The starting design is a helical, 65-residue minibinder that lays its second and third helices against the SEA domain of mouse transmembrane protease serine 11G.

Target sequence: KTHYYQASFWIPSINYSSDLSKEQSKFRTGLKQKISNEIDVIFQRSSLKHHYVKSQVVNFRPSNDGVKADVLIKFQIPRKNAGTLKRQADNILQEKLQSSQSILKRDASLPYLREMNAAQ

Starting design: MTLKEKVAALKKRMEELKEEFPENEEGQDQLEFNLDELAKVGGNEDLFLITEALMKMVEEDLKEQ

Computed backbone of the complex, before any changes:
């Protein structure tokens, strides 16, 4: 069964600009690639490596201190094993991003992953 | 186009995908939930963008089967 999660990350090191809103911007494209590559490495080196499929950066939003990135993350896992998937993925992100040199930080008020289908 | 019109168009596209792939369940529940939420408040541009991206991802998955 395929699972799609929305993730939100805080990037305090970058100021929001019109370059982040323009789909044709090389800066936006490069930042999207940097973020998705980092998320790939995090999950491919984790206990979820056989279930992680890919991530896609969807949008950037302004924040008081920096930028927030909205990301879709795709997993494939047997339905019987799916009950802890969100918690495992959240824990992996929390562990790796707290101890890494990543530009991605946790938004203090939100978990990384948000359920896109709460009533399944 | 207004956000309300974009949401209506996206919902119509979801219904077209259900007709084209009637036995598929992947992503449909997530899409229906998001589209219902978008309708409640007159739209949310951040939620719309994510829902649009989700639909494209589901559509690509269905066409590769």
């Amino acid at each position: 069964k395929t699972h799609y999660y929305q993730a939100s990350f805080w990037i305090p090191s970058i100021n929001y600009s019109s370059d982040l809103s323009k789909e044709q911007s090389k800066f936006r494209t490069g930042l999207k690639q940097k973020i998705s590559n980092e998320i790939d490495v995090i999950f491919q080196r984790s206990s979820l490596k056989h279930h992680y499929v890919k991530s896609q950066v969807v949008n950037f939003r302004p924040s008081n201190d920096g930028v927030k990135a909205d990301v879709l993350i795709k997993f494939q896992i047997p339905r019987k094993n799916a009950g802890t998937l969100k918690r495992q993925a959240d824990n992996i992100l929390q562990e790796k991003l707290q101890s890494s040199q990543s530009i991605l930080k946790r938004d203090a008020s939100l978990p990384y992953l948000r359920e896109m289908n709460a009533a399944q | 186009m207004t956000l309300k019109e974009k949401v209506a168009a996206l919902k119509k596209r979801m219904e077209e995908l259900k007709e084209e792939f009637p036995e598929n369940e992947e992503g449909q529940d997530q899409l229906e939930f998001n589209l219902d939420e978008l309708a409640k408040v007159g739209g949310n541009e951040d939620l719309f963008l994510i829902t649009e991206a989700l639909m494209k991802m589901v559509e690509e998955d269905l066409k590769e089967q």

Helix 3 runs across the target's strands. Binder L49, I50, A53, L54, M57 and V58 cover a surface that includes target Y4, V58, N59 and L72. On either side, binder D46 and D61 form salt bridges with target R61 and K74, respectively. From helix 2, Q30 and F33 rest on the target loop around M116, and E26 hydrogen bonds to target T2.

Nothing here has been made or measured; both structures and outcomes are computed. Each design is built on the best one so far, which I call the baseline.

## Design 1: positions 46, 53 and 57

With D46->T, A53->I and M57->I, the binder is predicted to fall far short of the baseline. The original residues pair with target R61, touch target V58 and spread across the target's Y4/L72 patch, respectively. The variant cannot be placed reliably, so its contacts are unknown. All three replacements branch close to the backbone, which may suit this helix poorly, but no single change can be blamed.

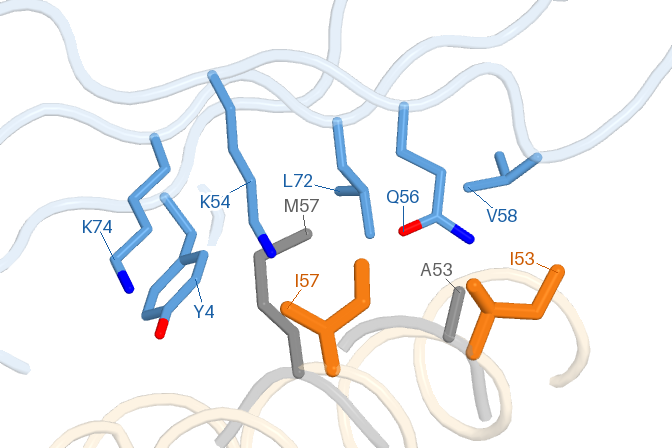
M57->I and A53->I near target Y4, Q56, V58 and L72, with old side chains gray, new ones orange and target residues blue. Each close-up shows one of several predicted models, with close polar atoms joined by dashes; the discussion ignores those that don't recur across predictions.

## Design 2: position 46

As far as predicted binding goes, D46->Q is neutral. Glutamine still lies against target R61, giving up the salt bridge but also removing a negative charge near target D70. Those effects may cancel, though helix 2 also picks up hydrogen bonds to the target backbone. The starting design remains the baseline.

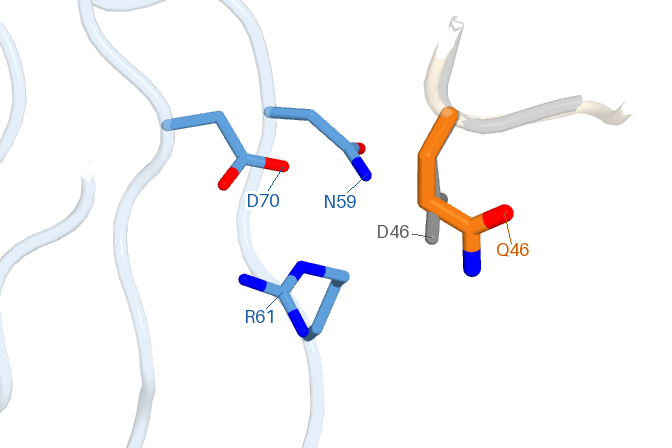
D46->Q beside target N59, R61 and D70.

## Design 3: position 23

E23->D, placed in the baseline, shifts predicted binding strongly for the better. Neither side chain at this loop position keeps contact with the target, so the effect is presumably indirect: the shorter one may change how helix 2 settles. Binder E26 gains a salt bridge with target R79, Q30 trades packing on target M116 for a hydrogen bond to its backbone, and F33 reaches target A118. Meanwhile, binder D46 loses its salt bridge and M57 leaves target K54. D23 is carried forward.

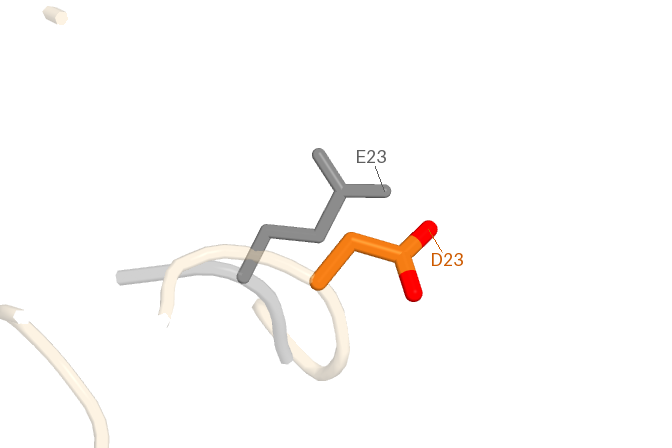
E23->D, with no target residue near enough to draw.

## Design 4: position 36

Introduce D36->K and you get no real shift in predicted binding. This helix 2 position engages the target with neither charge, which probably explains why the reversal is tolerated. The baseline keeps D36.

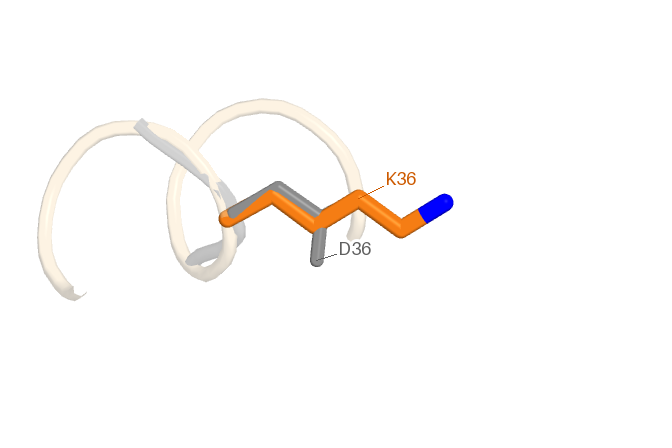
D36->K, with no target residue close enough to show.

## Design 5: position 45

With E45->G, the binder is expected to perform like the baseline. Neither residue has a lasting target contact. Glycine usually destabilizes a helix, but any such cost in helix 3 does not show here. The change is not kept.

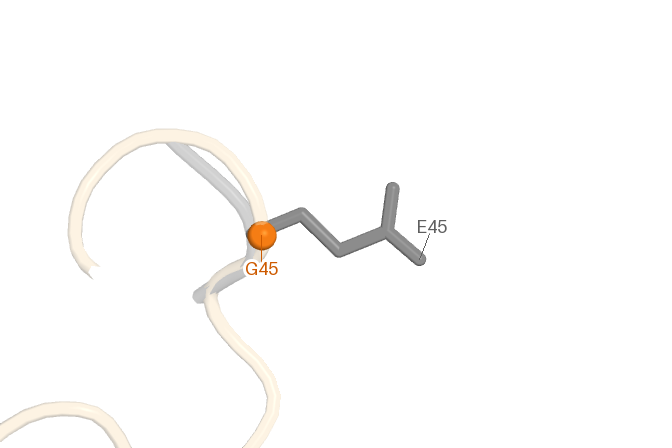
E45->G, with no target residue within drawing range.

## Design 6: positions 8, 45 and 47

For modelled binding, the combination of A8->E, E45->G and L47->A is neutral. Binder positions 8 and 45 stay off the interface. L47 only grazes target R114, so alanine seems to have little to lose by leaving it. The baseline stands.

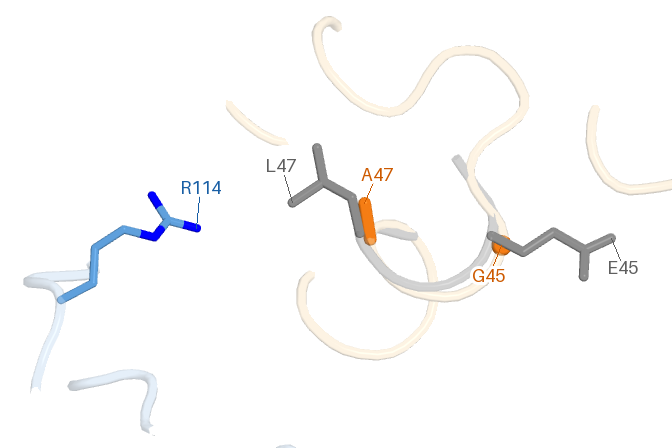
L47->A and E45->G, shown with target R114.

## Design 7: positions 33, 47 and 49

Putting F33->L, L47->D and L49->E into the baseline shifts predicted binding unfavorably. Binder F33 spans target M116, N117 and A118, whereas leucine reaches only N117. Binder D47 finds no partner, and E49 hydrogen bonds to target N59 where leucine had packed.

Helix 2 gains hydrogen bonds to target N117 but loses the one from Q30 to the target backbone, along with the salt bridges from E26 to target R79 and from E37 to target R114. The new polar contacts apparently do not repay these losses, and the set is dropped.

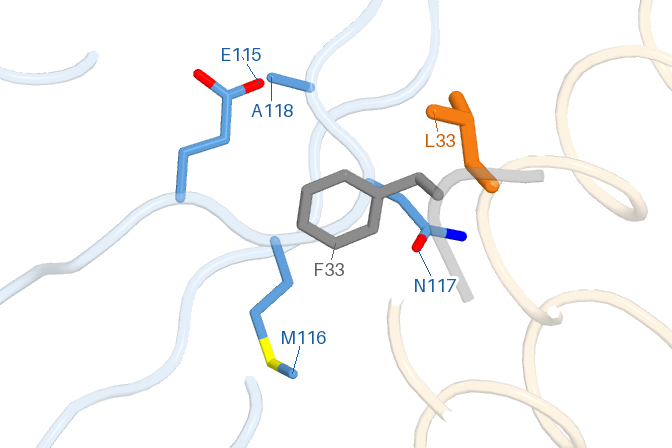
F33->L against target E115, M116, N117 and A118.

## Design 8: position 49

Introduce L49->I and computed binding stays about where it is. Both isomers rest on target N59, so the exact shape seems to matter little between these two. Neighboring binder I50 loses touch with target D70 at no evident cost. L49 stays.

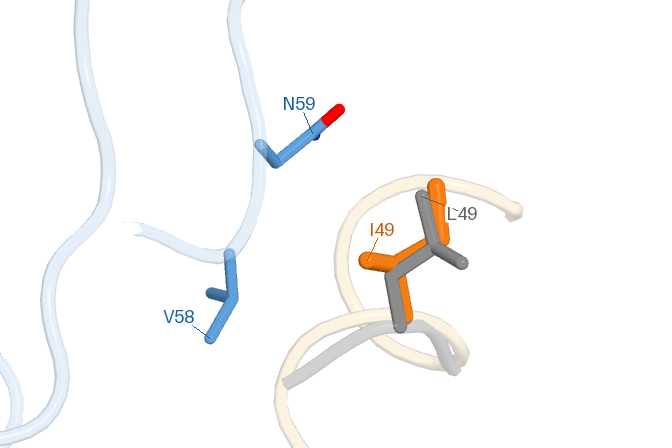
L49->I next to target V58 and N59.

## Design 9: positions 29, 37 and 58

With D29->F, E37->D and V58->M, the binder is predicted to underperform the baseline by a wide margin. Binder position 29 goes from brushing target A118 to resting on A119, and methionine keeps valine's contact with target Y4. Aspartate, one carbon shorter than glutamate, loses the salt bridge to target R114, while binder Q30 leaves target Y4 and D46 loses a hydrogen bond to target N59. Lost reach at position 37 is a plausible contributor, but it is not isolated. None of the changes is kept.

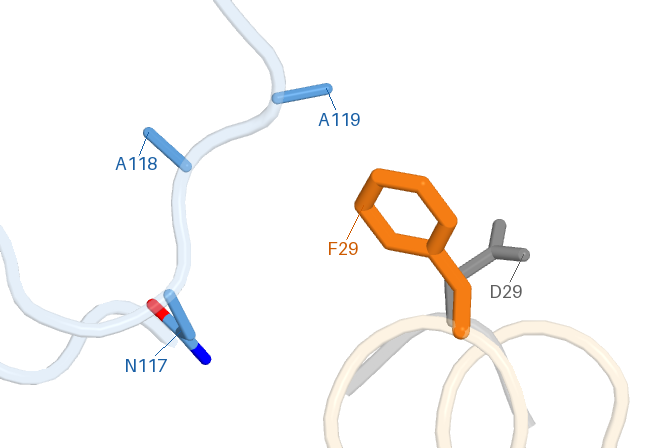
D29->F near target N117, A118 and A119.

## Design 10: position 46 again

On the baseline carrying D23, D46->Q is detrimental to predicted binding. Both side chains hydrogen bond to target N59 and lie against R61. The only contact lost is between binder I50 and target V58, so the contacts explain little. D46 stays. Since the same change is neutral in design 2, a result on one background need not transfer to another.

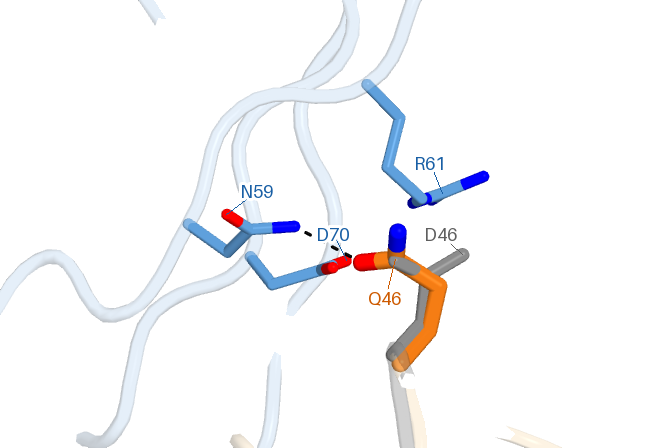
D46->Q among target N59, R61 and D70.

## Design 11: positions 26, 33 and 47

E26->F, F33->I and L47->Y together shift predicted binding sharply for the worse. Phenylalanine cannot replace the salt bridge to target R79 and only skims target T2. Isoleucine loses the ring's hold on target M116 through A118, and tyrosine finds no stable contact. The whole binder shifts, also breaking its E37 salt bridge to target R114, which suggests that helix 2 helps set the pose. The baseline is unchanged.

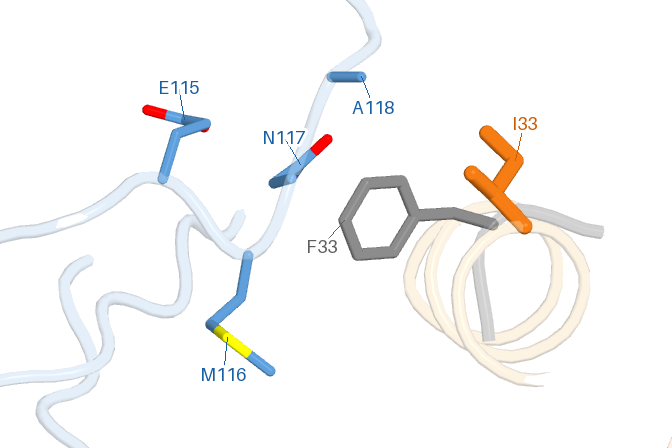
F33->I beside target E115 through A118.

## Design 12: positions 9, 22 and 51

Introduce A9->E, P22->K and T51->I and you get an improvement in predicted binding. Binder positions 9 and 22 stay clear of the target, while I51 makes a glancing contact with target M116 that threonine lacks. A more hydrophobic neighbor may suit that methionine, or the changes may act through the binder's own fold. The contacts do not settle it, especially as binder D46 loses its hydrogen bond to target N59 and I50 leaves target V58. All three changes enter the baseline.

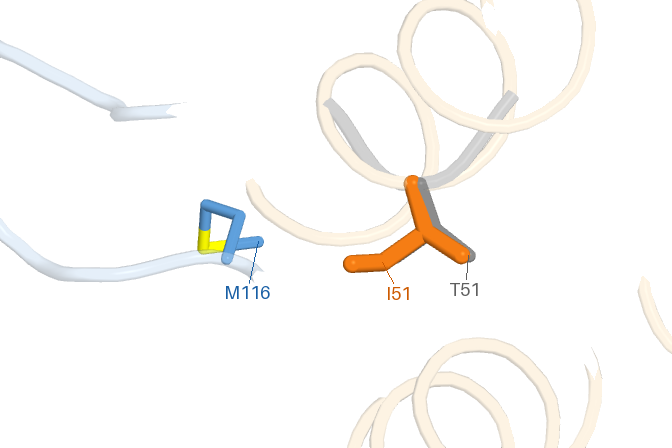
T51->I near target M116.

## Design 13: position 50

With I50->H, the binder is expected to do far worse than the new baseline. Histidine keeps isoleucine's contacts with target Q6 and D70 and even adds a hydrogen bond to Q6, so the contacts alone do not account for the drop. Burying a polar ring may cost more in lost hydration and fit than the bond returns. I50 stays.

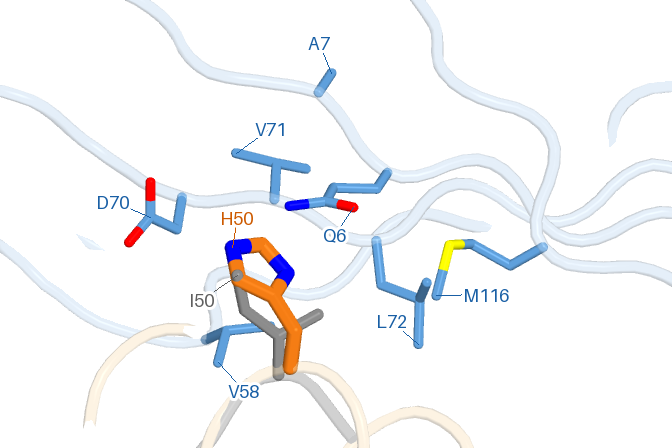
I50->H surrounded by target Q6, V58, D70, L72 and M116.

## Design 14: position 53

As far as modelled binding goes, A53->E is neutral. Alanine touches only target V58, while glutamate extends to Q56 and L72 as well. Binder M57 gives up target Q56 in turn, so the longer side chain may largely be redistributing the packing. The baseline keeps alanine.

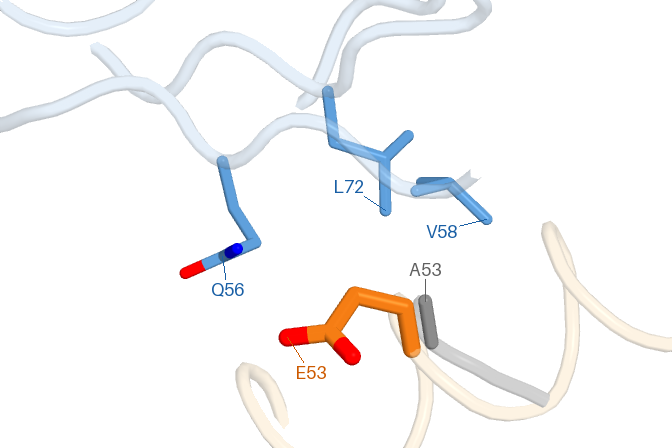
A53->E against target Q56, V58 and L72.

## Design 15: position 30

Q30->F, placed in the baseline, weakens predicted binding. The ring keeps contact with target Y4 and adds N117, but it cannot make glutamine's hydrogen bond to the backbone of target M116. Binder N34 now bonds to that backbone instead, and binder E60 loses a salt bridge with target K54. My reading is that this site prefers a side chain that both packs and hydrogen bonds. Q30 is retained.

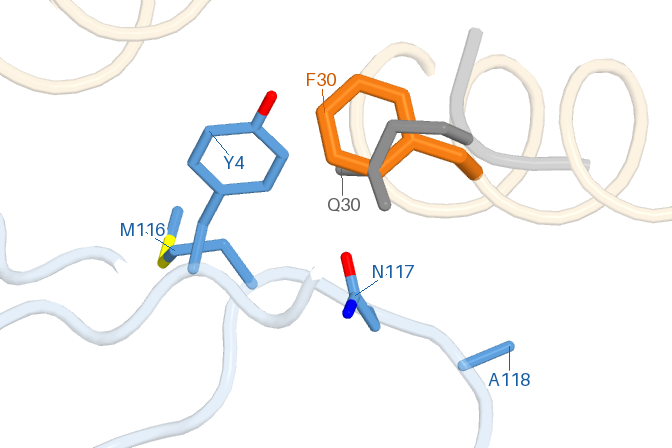
Q30->F with target Y4, M116, N117 and A118.

## Design 16: positions 33, 37 and 57

Make F33->S, E37->Q and M57->V and the result is a decline in predicted binding. Serine retains only target A118 from the ring's footprint. Glutamine exchanges the salt bridge with target R114 for a hydrogen bond to the M116 backbone, and valine holds target Y4 and L72 but misses Q56. Reduced coverage and the lost charge pair could both matter, despite a new salt bridge from binder E26 to target K1. The set is dropped.

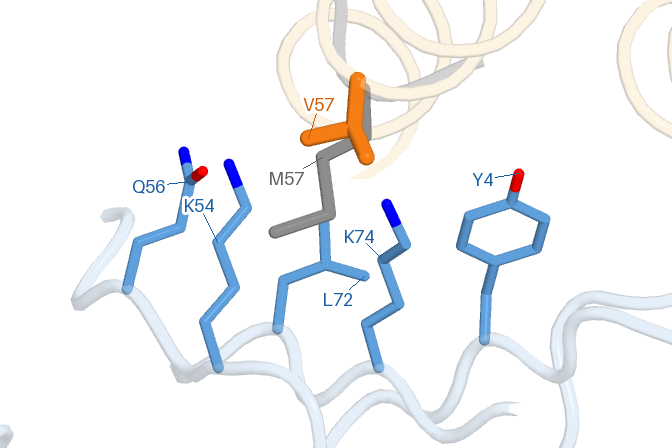
M57->V near target Y4, K54, Q56, L72 and K74.

## Design 17: positions 26, 33 and 60

With E26->D, F33->I and E60->G, the binder is predicted to underperform the baseline. Aspartate preserves the salt bridge with target R79. Isoleucine touches target N117 and A118 but not M116, and glycine removes the pairing with target K54. The lost M116 contact echoes the other F33 replacements, although each comes with other changes. The baseline holds.

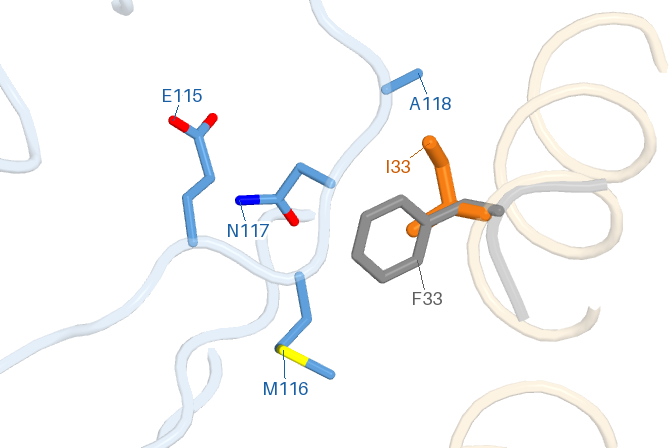
F33->I alongside target E115, M116, N117 and A118.

## Design 18: positions 8, 45 and 47 again

For computed binding, A8->E, E45->G and L47->E are jointly neutral. The first two remain off the interface. Binder E47 turns leucine's faint contact with target R114 into a salt bridge, and D46 regains its hydrogen bond to target N59. Target R114 already pairs with binder E37, so another acid may add little. These changes are not kept.

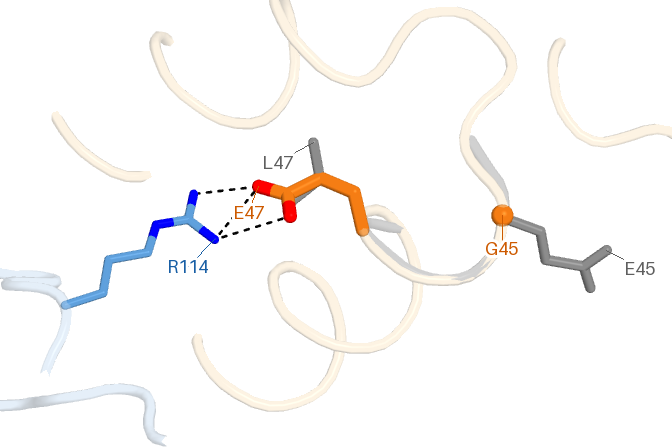
L47->E and E45->G, shown with target R114.

## Design 19: positions 50, 54 and 61

Placing I50->Y, L54->F and D61->V in the baseline makes predicted binding much worse. In the baseline, I50 sits on target Q6 and D70, L54 spans target Y4 and M116, and D61 hydrogen bonds to target Y4 and pairs with K74. The variant has no trustworthy pose to compare. Larger rings might crowd the interface, and valine cannot make aspartate's polar bonds, but their shares cannot be separated. The set is discarded.

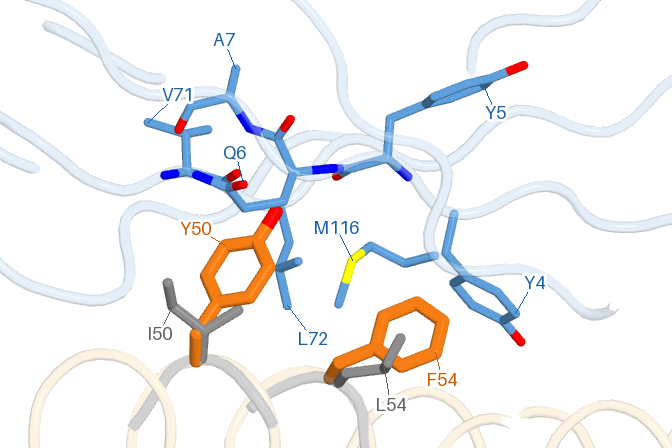
I50->Y and L54->F laid onto the earlier design's pose, near target Y4, Q6, L72 and M116.

## The final design

The best design overall is design 12, which carries A9->E, P22->K, E23->D and T51->I: MTLKEKVAELKKRMEELKEEFKDNEEGQDQLEFNLDELAKVGGNEDLFLIIEALMKMVEEDLKEQ

It is predicted to bind far better than the start, with a confidently modelled interface. None of its changed side chains makes more than a glancing contact with the target, so they probably help by supporting the residues that do.

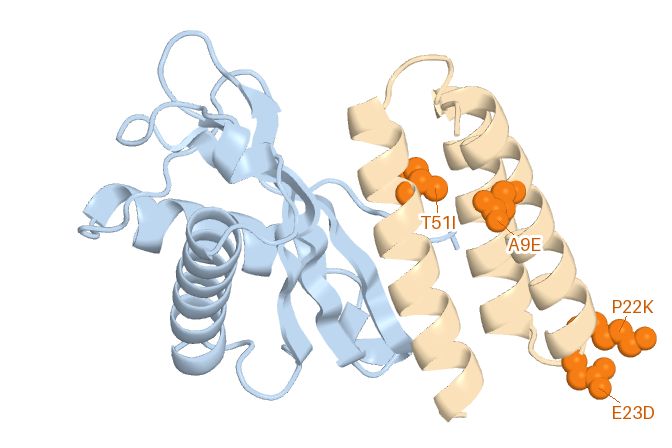
The final complex, with the target pale blue, the binder pale orange and side chains that differ from the start as orange spheres.

## What this target wants

Over the target's strands, the predictions favor a hydrophobic helix face: binder I50 on target Q6 and D70, binder L54 and V58 on target Y4, and the long, flexible M57 across target Y4, Q56 and L72. Nearby, binder position 49 accepts isoleucine and position 53 accepts glutamate. At the target loop, the favored pair is an aromatic F33 covering target M116 through A118 and a polar Q30 bonding to the M116 backbone.

Around that core, the favored design puts acids opposite the target's basic residues. Binder E26, E37, E60 and D61 meet target R79, R114, K54 and K74, respectively, and D46 lies against target R61. An extra acid at binder position 47 brings no evident gain, and positions 8, 36 and 45 tolerate the changes tried.

The predictions argue most directly against histidine at binder position 50, phenylalanine at 30 and, once D23 is present, glutamine at 46. Less certainly, because the changes come in groups, they disfavor shrinking F33 or M57, shortening or neutralizing E37, and putting large rings at 50 and 54. They favor keeping this contact face intact while exploring the positions around it, including the loop leading into helix 2.